# Mutational analysis of an antibody Fv designed against a putative Fis-like DNA-binding protein

The target was a putative Fis-like DNA-binding protein from Gammaproteobacteria.

Target sequence (residues cited without a prefix): MNAKVTPIIAGDTSGSEATRLKQCVREELDNYFATLDGEQPCDLHKLVMCEVEEALIRYLMEYCQENQSRVAAYLGLNRGTLRKRLMDYSISAS

Starting Fv (heavy chain H: and light chain L:, each numbered sequentially): VH: EVQLVESGGGLVQPGGSLRLSCAASGFTFNRYRIHWVRQAPGKGLEWVASILAYIDSSYYADSVKGRFTISADTSKNTAYLQMNSLRAEDTAVYYCARAPFDFLRPPRHGLDYWGQGTLVTVSS VL: DIQMTQSPSSLSASVGDRVTITCRASQSISDRLAWYQQKPGKAPKLLIYSASTLQSGVPSRFSGSRSGTDFTLTISSLQPEDFATYYCQQYRSITYTFGQGTKVEIK

Computed backbone of the complex, before any changes:
């Protein structure tokens, strides 16, 4: 309903601009560390990597209409590895 | 309906082993941290261990480190507590409970659902 | 470990009484505190989380508050079904700890 259209900034070549994915990771971590009250973080590598991998696999399962062989091929994974990931992430496969 | 069903309790001699199971249903298993909490007869609650199956992240109370192992099988929506080198002071009702996992947020919730418990008795 | 010191260990009260149970943390835990009710032979039940947020389905006579590292569970008008043991619990750290419990008995 209230979708925000991101402006296209033509000609912006500043050398410090990160990709949108990198910006999202930075933003999530900035918020996370701002909400810590002296607590040390744990499991960050696994947490971030698993979150991204799940999102990627869910997207491709939808895109490929649950064709696991095609999803595996697009990911560069063998079917056995993909099937284990689907179970680990509780992604339904018909 | 959310359910957590413990099993595997029983009578065991000191030095023995038992494996407890916590079968979960009615919720997305890898979006919750599963906990084991025990209560000795007539005593208070003592936290034992937890696991977040999503990343295979486990933690233990000092009283059980090196003797107990928590694990999970996401294909069966089940957590396990392997208890080795059991002692009389491990005698308790063992509860399985869950807490929501929030990605990159400080914990916001306590243990919002508990099973009915399974009794472990360690005696000669 | 974060120690949770709960007081009193027991109390006697009558139906209709206002009951107050306190819990003190050995260090700052922010608002990462829960209160549980346990009846004999039953599993604990979550009453309050985040120090003062009432769990769904819990009667409004239960309330929680925080002042620094001191936390309070209040039952505004005790009912017959409220005779039970109450536990506080910190979940600020990944190693959870419980208070010793407060048994609320009929006077």
């Amino acid at each position: 309903m209230n979708a925000k259209v991101t402006p296209i900034i033509a000609g912006d070549t500043s050398g410090s601009e990160a990709t949108r994915l990198k910006q999202c990771v930075r933003e999530e971590l900035d918020n996370y560390f701002a909400t810590l009250d002296g607590e040390q973080p744990c499991d960050l590598h696994k947490l971030v990597m698993c979150e991204v991998e799940e999102a990627l696999i869910r997207y491709l399962m939808e895109y490929c209409q649950e064709n696991q062989s095609r999803v595996a091929a697009y990911l560069g994974l063998n079917r056995g590895t993909l099937r284990k990931r689907l179970m680990d992430y509780s992604i339904s496969a018909s | 309906e959310v359910q957590l069903v413990e099993s595997g309790g029983g009578l065991v001699q000191p030095g023995g082993s038992l494996r407890l199971s916590c079968a979960a249903s009615g919720f997305t298993f890898n979006r919750y941290r599963i906990h084991w909490v025990r209560q000795a007869p007539g005593k208070g609650l003592e936290w034992v261990a937890s696991i977040l199956a999503y990343i295979d992240s486990s933690y233990y109370a000092d009283s059980v480190k090196g003797r107990f192992t928590i694990s999970a099988d996401t294909s069966k929506n089940t957590a396990y507590l392997q208890m080795n080198s059991l002692r009389a002071e491990d005698t308790a009702v063992y509860y399985c409970a869950r807490a929501p996992f929030d990605f990159l947020r400080p914990p916001r919730h306590g243990l919002d659902y508990w099973g009915q418990g399974t009794l472990v008795t360690v005696s000669s | 470990d974060i120690q949770m010191t709960q007081s009193p260990s027991s109390l006697s009260a009558s139906v209709g009484d206002r009951v107050t149970i306190t819990c003190r943390a050995s260090q700052s835990i922010s608002d990462r505190l829960a209160w549980y009710q346990q009846k004999p032979g039953k599993a604990p039940k979550l009453l309050i989380y985040s120090a003062s947020t009432l769990q769904s389905g819990v009667p409004s006579r239960f309330s929680g508050s925080r002042s620094g590292t001191d936390f309070t569970l209040t039952i505004s008008s005790l009912q017959p079904e409220d005779f039970a043991t109450y536990y506080c619990q910190q979940y600020r750290s990944i190693t959870y700890t419980f208070g010793q419990g407060t048994k609320v008995e009929i006077k």

All structures and outcomes described here were predicted by computation, and none was measured experimentally.

## 1. L:Ser28Thr/L:Ser93Thr

The L:Ser28Thr/L:Ser93Thr mutant was predicted to bind about as well as the starting Fv. The serines had only grazed target residues Asp37 and Glu39, respectively, and neither threonine held a steady contact, although L:Arg32 gained a salt bridge to Glu39. The starting Fv remained the working design.

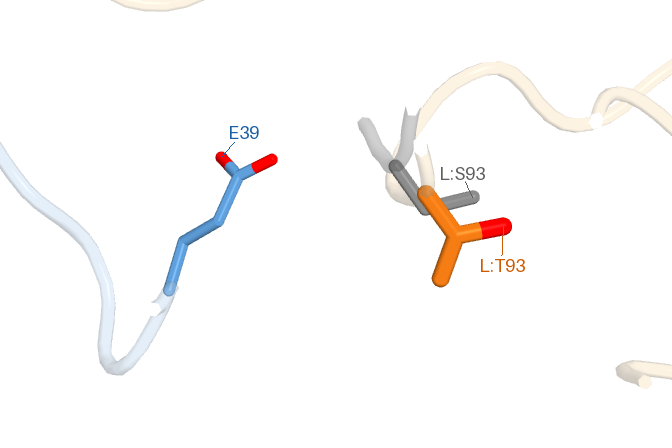
L:Ser93Thr beside target Glu39, with the old side chain in gray, the new one in orange and the target residue in blue. Each close-up shows one of several predicted models, with close polar atoms joined by dashes; the text goes by what most predictions agree on, which may be fewer bonds.

## 2. H:Ile55Arg/L:Arg92Tyr

The H:Ile55Arg/L:Arg92Tyr mutant bound far worse in the model and was discarded. H:Ile55 had rested against Asp43, Lys46, Leu47 and Cys50, while L:Arg92 had engaged the Asp37 backbone and the Glu39 carboxylate. The mutant could not be placed reliably on the target. A long cation beside Lys46 and Leu47 was a plausible liability, but the paired mutations left the cause open.

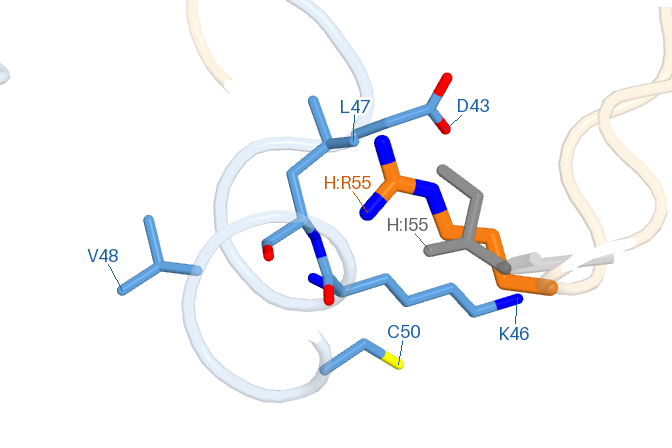
H:Ile55Arg, overlaid on the earlier design's pose, among target Asp43, Lys46, Leu47, Val48 and Cys50.

## 3. L:Ser30Leu/L:Arg92Lys

For L:Ser30Leu/L:Arg92Lys, the computed verdict was an equivalent binder, and neither mutation was kept. L:Leu30 lay against Asp37, which serine had scarcely reached. L:Lys92 preserved the salt bridge to Glu39 but lacked arginine's packing and its hydrogen bond to the Asp37 backbone, so gain and loss may have cancelled.

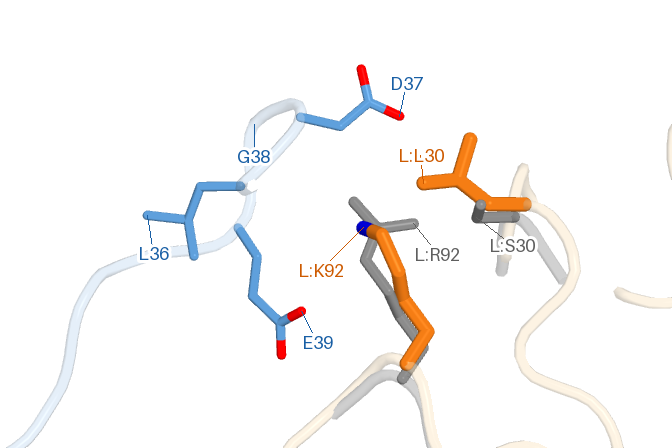
L:Arg92Lys and L:Ser30Leu beside target Leu36, Asp37, Gly38 and Glu39.

## 4. H:Arg33Lys/L:Ser93Asp

When H:Arg33Lys/L:Ser93Asp was applied, predicted binding stayed flat, and the working design stood. Marginal contacts with Asp43 and Glu39, respectively, disappeared. Elsewhere, L:Arg32 replaced L:Arg92 as the salt-bridge partner of Glu39 and L:Ser30 hydrogen-bonded to Asp37, perhaps offsetting the hydrogen bonds lost from H:Asn30 to Asp88 and from H:Ile55 to Lys46.

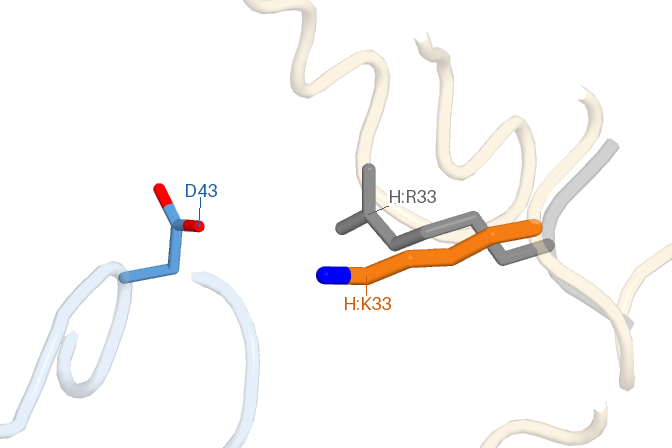
H:Arg33Lys beside target Asp43.

## 5. H:Leu52Met/L:Ser30Arg

The H:Leu52Met/L:Ser30Arg mutant was expected to bind less avidly than the working design and was set aside. H:Leu52 had only brushed Leu47, as L:Ser30 had Asp37. These faint contacts did not explain the decline, and the mutant yielded no dependable complex to inspect.

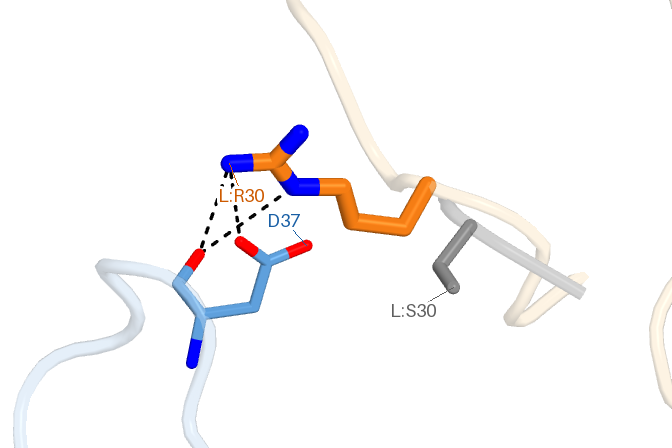
L:Ser30Arg beside target Asp37.

## 6. H:Arg33Glu/H:Ser57Leu

As modelled, H:Arg33Glu/H:Ser57Leu bound far worse and was rejected. H:Ser57 had hydrogen-bonded to Asp43, with H:Arg33 at the fringe of the same residue. The mutant's binding mode was unresolved, but removing a hydrogen-bond donor while introducing a nearby negative charge probably made a poor environment for this carboxylate.

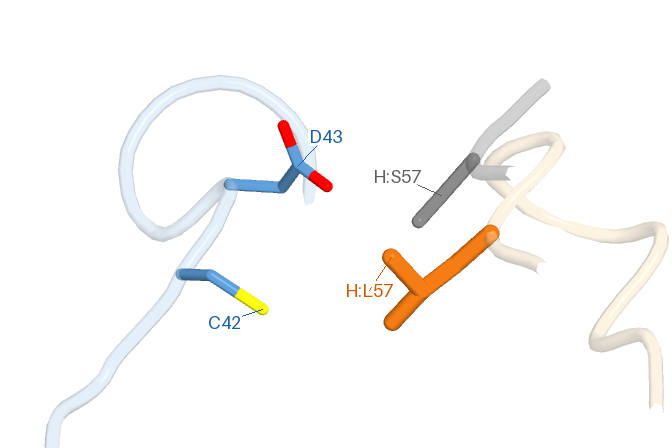
H:Ser57Leu beside target Cys42 and Asp43.

## 7. H:Asp56Glu/H:Phe103Ile

The prediction for H:Asp56Glu/H:Phe103Ile was an equivalent binder, and it was not adopted. The H:Phe103 ring had covered Leu47, Val48 and Glu51, whereas the smaller isoleucine reached only Glu51. H:Glu56 formed a salt bridge to Lys84, where aspartate had merely skimmed Lys46. Together with new links from H:Asn30 to Ser90 and from L:Arg32 to Glu39, this may have compensated for the lost packing.

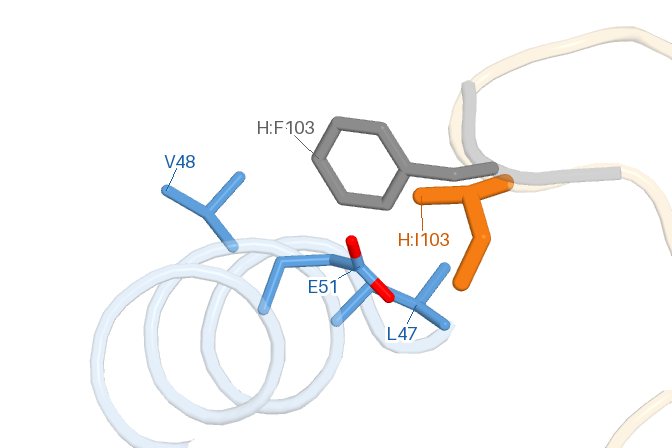
H:Phe103Ile beside target Leu47, Val48 and Glu51.

## 8. H:Tyr54Arg/H:Arg105Lys

With H:Tyr54Arg/H:Arg105Lys, predicted binding went up, and this mutant became the working design. In CDR-H2, H:Tyr54 had lain against Cys50, Glu54 and Tyr89, hydrogen-bonding to Glu54 and to the backbone of Cys50 and Glu51. Arginine retained the Cys50 contacts and formed salt bridges to Glu51 and Glu54.

H:Lys105, by contrast, gave up arginine's salt bridge to Glu28 and only grazed Tyr32. The gain therefore probably came from matching a cation to the acidic face of the target helix, although neither mutation was tested alone.

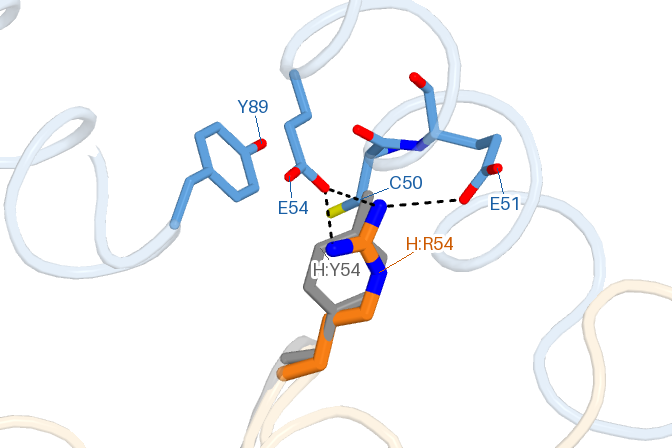
H:Tyr54Arg among target Cys50, Glu51, Glu54 and Tyr89.

## 9. H:Leu104Phe/L:Arg92Gly

The H:Leu104Phe/L:Arg92Gly mutant was predicted to bind far less avidly than the working design and was dropped. H:Leu104 had contacted Tyr32, whereas the bulkier phenylalanine met Val48 instead. L:Gly92, having no side chain, lost the hydrogen bond to the Asp37 backbone and the salt bridge to Glu39. Either change could have been costly, and new contacts from L:Ser30 to Asp37 and from L:Arg32 to Glu39 did not make up the deficit.

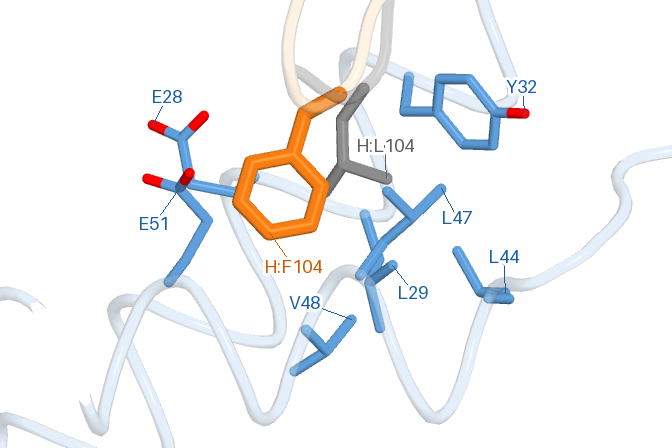
H:Leu104Phe among target Glu28, Leu29, Tyr32, Leu44, Leu47, Val48 and Glu51.

## 10. H:Lys105Leu/L:Arg92Tyr

The H:Lys105Leu/L:Arg92Tyr mutant bound about as well in the model and was not retained. H:Leu105, like lysine, made only glancing contact with Tyr32. L:Tyr92 lay along the Asp37–Gly38–Glu39 loop and hydrogen-bonded to its backbone, while L:Ser30 engaged Asp37 and H:Asn30 reached Ser90. These additions may have been balanced by the loss of the salt bridge from L:Arg92 to Glu39.

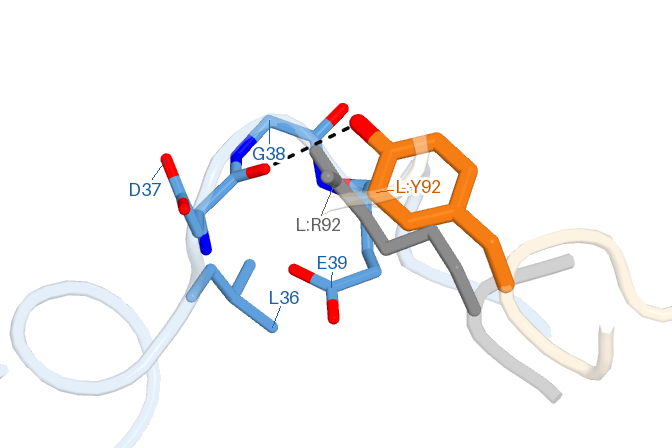
L:Arg92Tyr beside target Leu36, Asp37, Gly38 and Glu39.

## 11. H:Arg54Phe/H:Leu104Phe

For H:Arg54Phe/H:Leu104Phe, the computed verdict was a severely impaired binder, and the working design was unchanged. No trustworthy arrangement of the complex emerged. Phenylalanine could not reproduce the salt bridges from H:Arg54 to Glu51 and Glu54, and a rigid ring may have fitted poorly where H:Leu104 had met Tyr32.

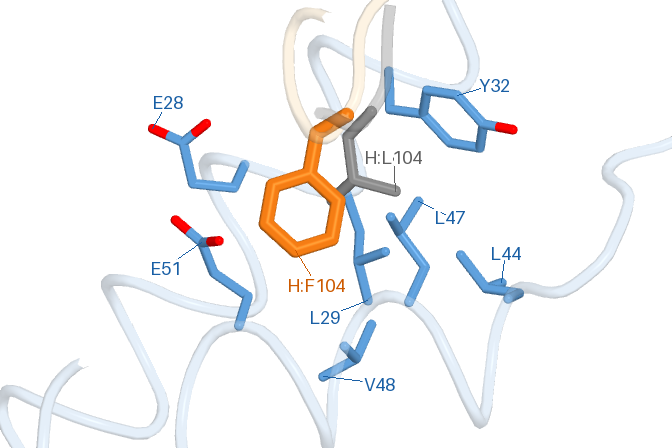
H:Leu104Phe with nearby target residues, including Tyr32, Leu44 and Val48.

## 12. H:Leu52Ile/H:Phe103Tyr

When H:Leu52Ile/H:Phe103Tyr was introduced, predicted binding fell sharply, and the pair was rejected. H:Leu52 had sat at the edge of Leu47, and H:Phe103 against Leu47, Val48 and Glu51. The mutant's placement was too uncertain to assign contacts. A hydroxyl may have been unwelcome on this partly nonpolar patch, or the β-branched isoleucine may have disturbed CDR-H2.

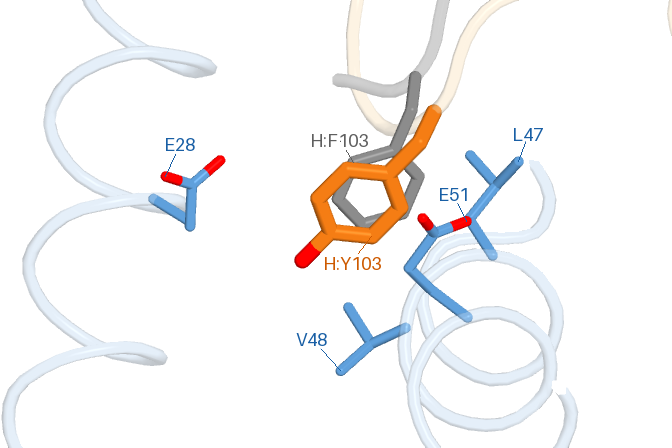
H:Phe103Tyr beside target Glu28, Leu47, Val48 and Glu51.

## 13. H:Leu52Thr/H:Phe103Tyr

The H:Leu52Thr/H:Phe103Tyr mutant was expected to bind far less avidly than the working design and was discarded. H:Tyr103 kept Leu47 and Glu51 but lost Val48, and H:Thr52 made no lasting contact. H:Arg54 also lost its packing against Cys50, although H:Asp56 gained a backbone hydrogen bond to Lys46. The tyrosine could not be blamed alone, because mutants carrying methionine, isoleucine or threonine in place of H:Leu52 had all declined.

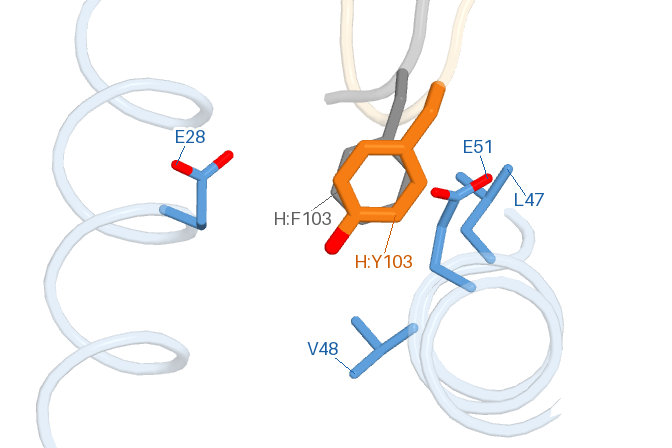
H:Phe103Tyr with target Glu28, Leu47, Val48 and Glu51.

## 14. H:Ser57Lys/H:Tyr59Phe

As modelled, H:Ser57Lys/H:Tyr59Phe bound the target better, and both mutations entered the working design. The original residues had each hydrogen-bonded to Asp43. H:Lys57 now lay against that aspartate and formed a salt bridge with it, while H:Phe59 had no stable contact, suggesting that a charged partner suited Asp43 better than hydroxyls did.

Salt bridges also appeared from H:Arg31 to Glu54 and from L:Arg32 to Glu39, whereas H:Ile55 lost its backbone hydrogen bond to Lys46.

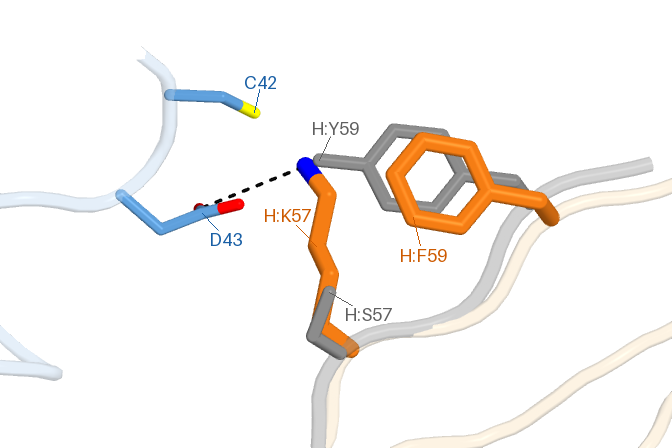
H:Ser57Lys and H:Tyr59Phe beside target Cys42 and Asp43.

## 15. H:Lys57Ser/L:Asp31Asn

The prediction for H:Lys57Ser/L:Asp31Asn was an impaired binder, so the working design was kept. Restoring serine reduced the packing and salt bridge at Asp43 to a hydrogen bond, and links from H:Asn30 to Ser90 and from H:Arg31 to Glu51 were lost. Since neither L:Asp31 nor L:Asn31 steadily contacted the target, this reversion supported lysine as the source of the preceding gain.

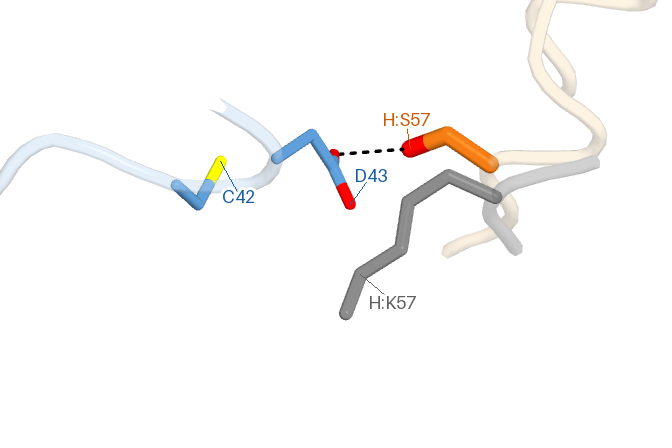
H:Lys57Ser beside target Cys42 and Asp43.

## 16. H:Ala53Ser/L:Arg92Tyr

With H:Ala53Ser/L:Arg92Tyr, predicted binding rose, and the mutant became the working design. Neither H:Ala53 nor H:Ser53 held a steady target contact. L:Tyr92 exchanged arginine's salt bridge for wider hydrogen bonding to the backbone of Asp37, Gly38 and Glu39. In addition, H:Leu104 settled against Glu28 and Leu29, and L:Ser30 against Asp37.

The same tyrosine had brought no net gain in mutants 2 and 10, where its companion mutations differed. It may have been more useful once L:Arg32 paired with Glu39, or H:Ser53 may have helped indirectly.

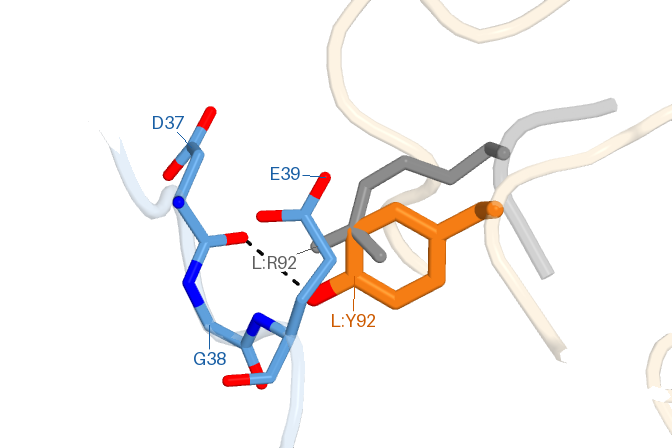
L:Arg92Tyr beside target Asp37, Gly38 and Glu39.

## 17. H:Leu104Phe/L:Arg32Ile

The H:Leu104Phe/L:Arg32Ile mutant was predicted to bind far less avidly than the working design and was rejected. H:Leu104 had nestled among Glu28, Leu29, Tyr32 and Val48, and isoleucine could not replace the salt bridge from L:Arg32 to Glu39. No reliable complex was obtained. Every mutant containing H:Phe104 had fared much worse, suggesting a poor fit for the ring, although each had also lost an arginine that formed a salt bridge.

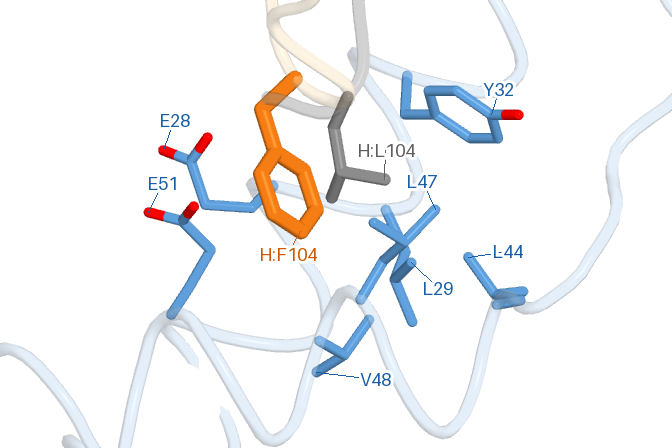
H:Leu104Phe with surrounding target residues, including Glu28, Leu29, Tyr32 and Val48.

## The final design and the preferences of the target

The best design was mutant 16, which carried H:Ala53Ser/H:Tyr54Arg/H:Ser57Lys/H:Tyr59Phe/H:Arg105Lys/L:Arg92Tyr relative to the starting Fv. It was predicted to bind far better than the start, with moderate confidence in the modelled interface.

Final sequence: VH: EVQLVESGGGLVQPGGSLRLSCAASGFTFNRYRIHWVRQAPGKGLEWVASILSRIDKSFYADSVKGRFTISADTSKNTAYLQMNSLRAEDTAVYYCARAPFDFLKPPRHGLDYWGQGTLVTVSS VL: DIQMTQSPSSLSASVGDRVTITCRASQSISDRLAWYQQKPGKAPKLLIYSASTLQSGVPSRFSGSRSGTDFTLTISSLQPEDFATYYCQQYYSITYTFGQGTKVEIK

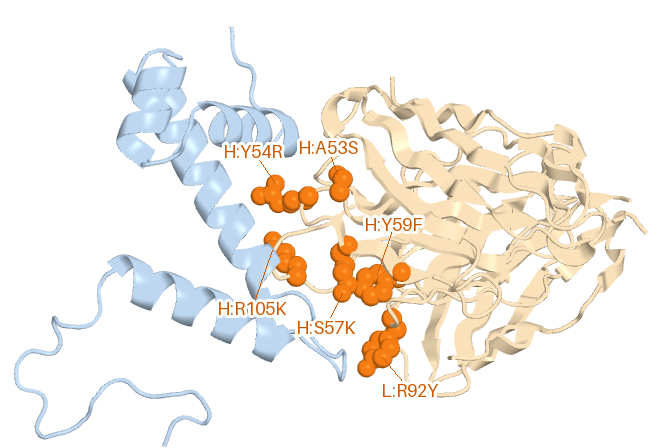
The final complex, with the target in pale blue, the binder in pale orange and the side chains that differ from the start as orange spheres.

The predictions favored cations facing the target's carboxylates: H:Arg54 and H:Arg31 at Glu51 and Glu54, H:Lys57 at Asp43, and L:Arg32 at Glu39. In that setting, they also favored a design with L:Tyr92 hydrogen-bonding along the Asp37–Glu39 backbone, supported by the small, polar L:Ser30. Nonpolar contact was carried by H:Ile55, H:Phe101 and H:Phe103 around Leu47, by the aliphatic H:Leu104 between Tyr32 and Val48, and by H:Pro106 at Thr35.

The predictions disfavored mutants that put arginine in place of H:Ile55, enlarged H:Leu104 to phenylalanine, added a hydroxyl to H:Phe103, replaced H:Leu52, or presented acidic and nonpolar side chains together to Asp43. Because mutations came in pairs, these individual assignments remained inferences. Overall, the models favored keeping the nonpolar contacts closely fitted and adding positive charge where a target carboxylate could receive it.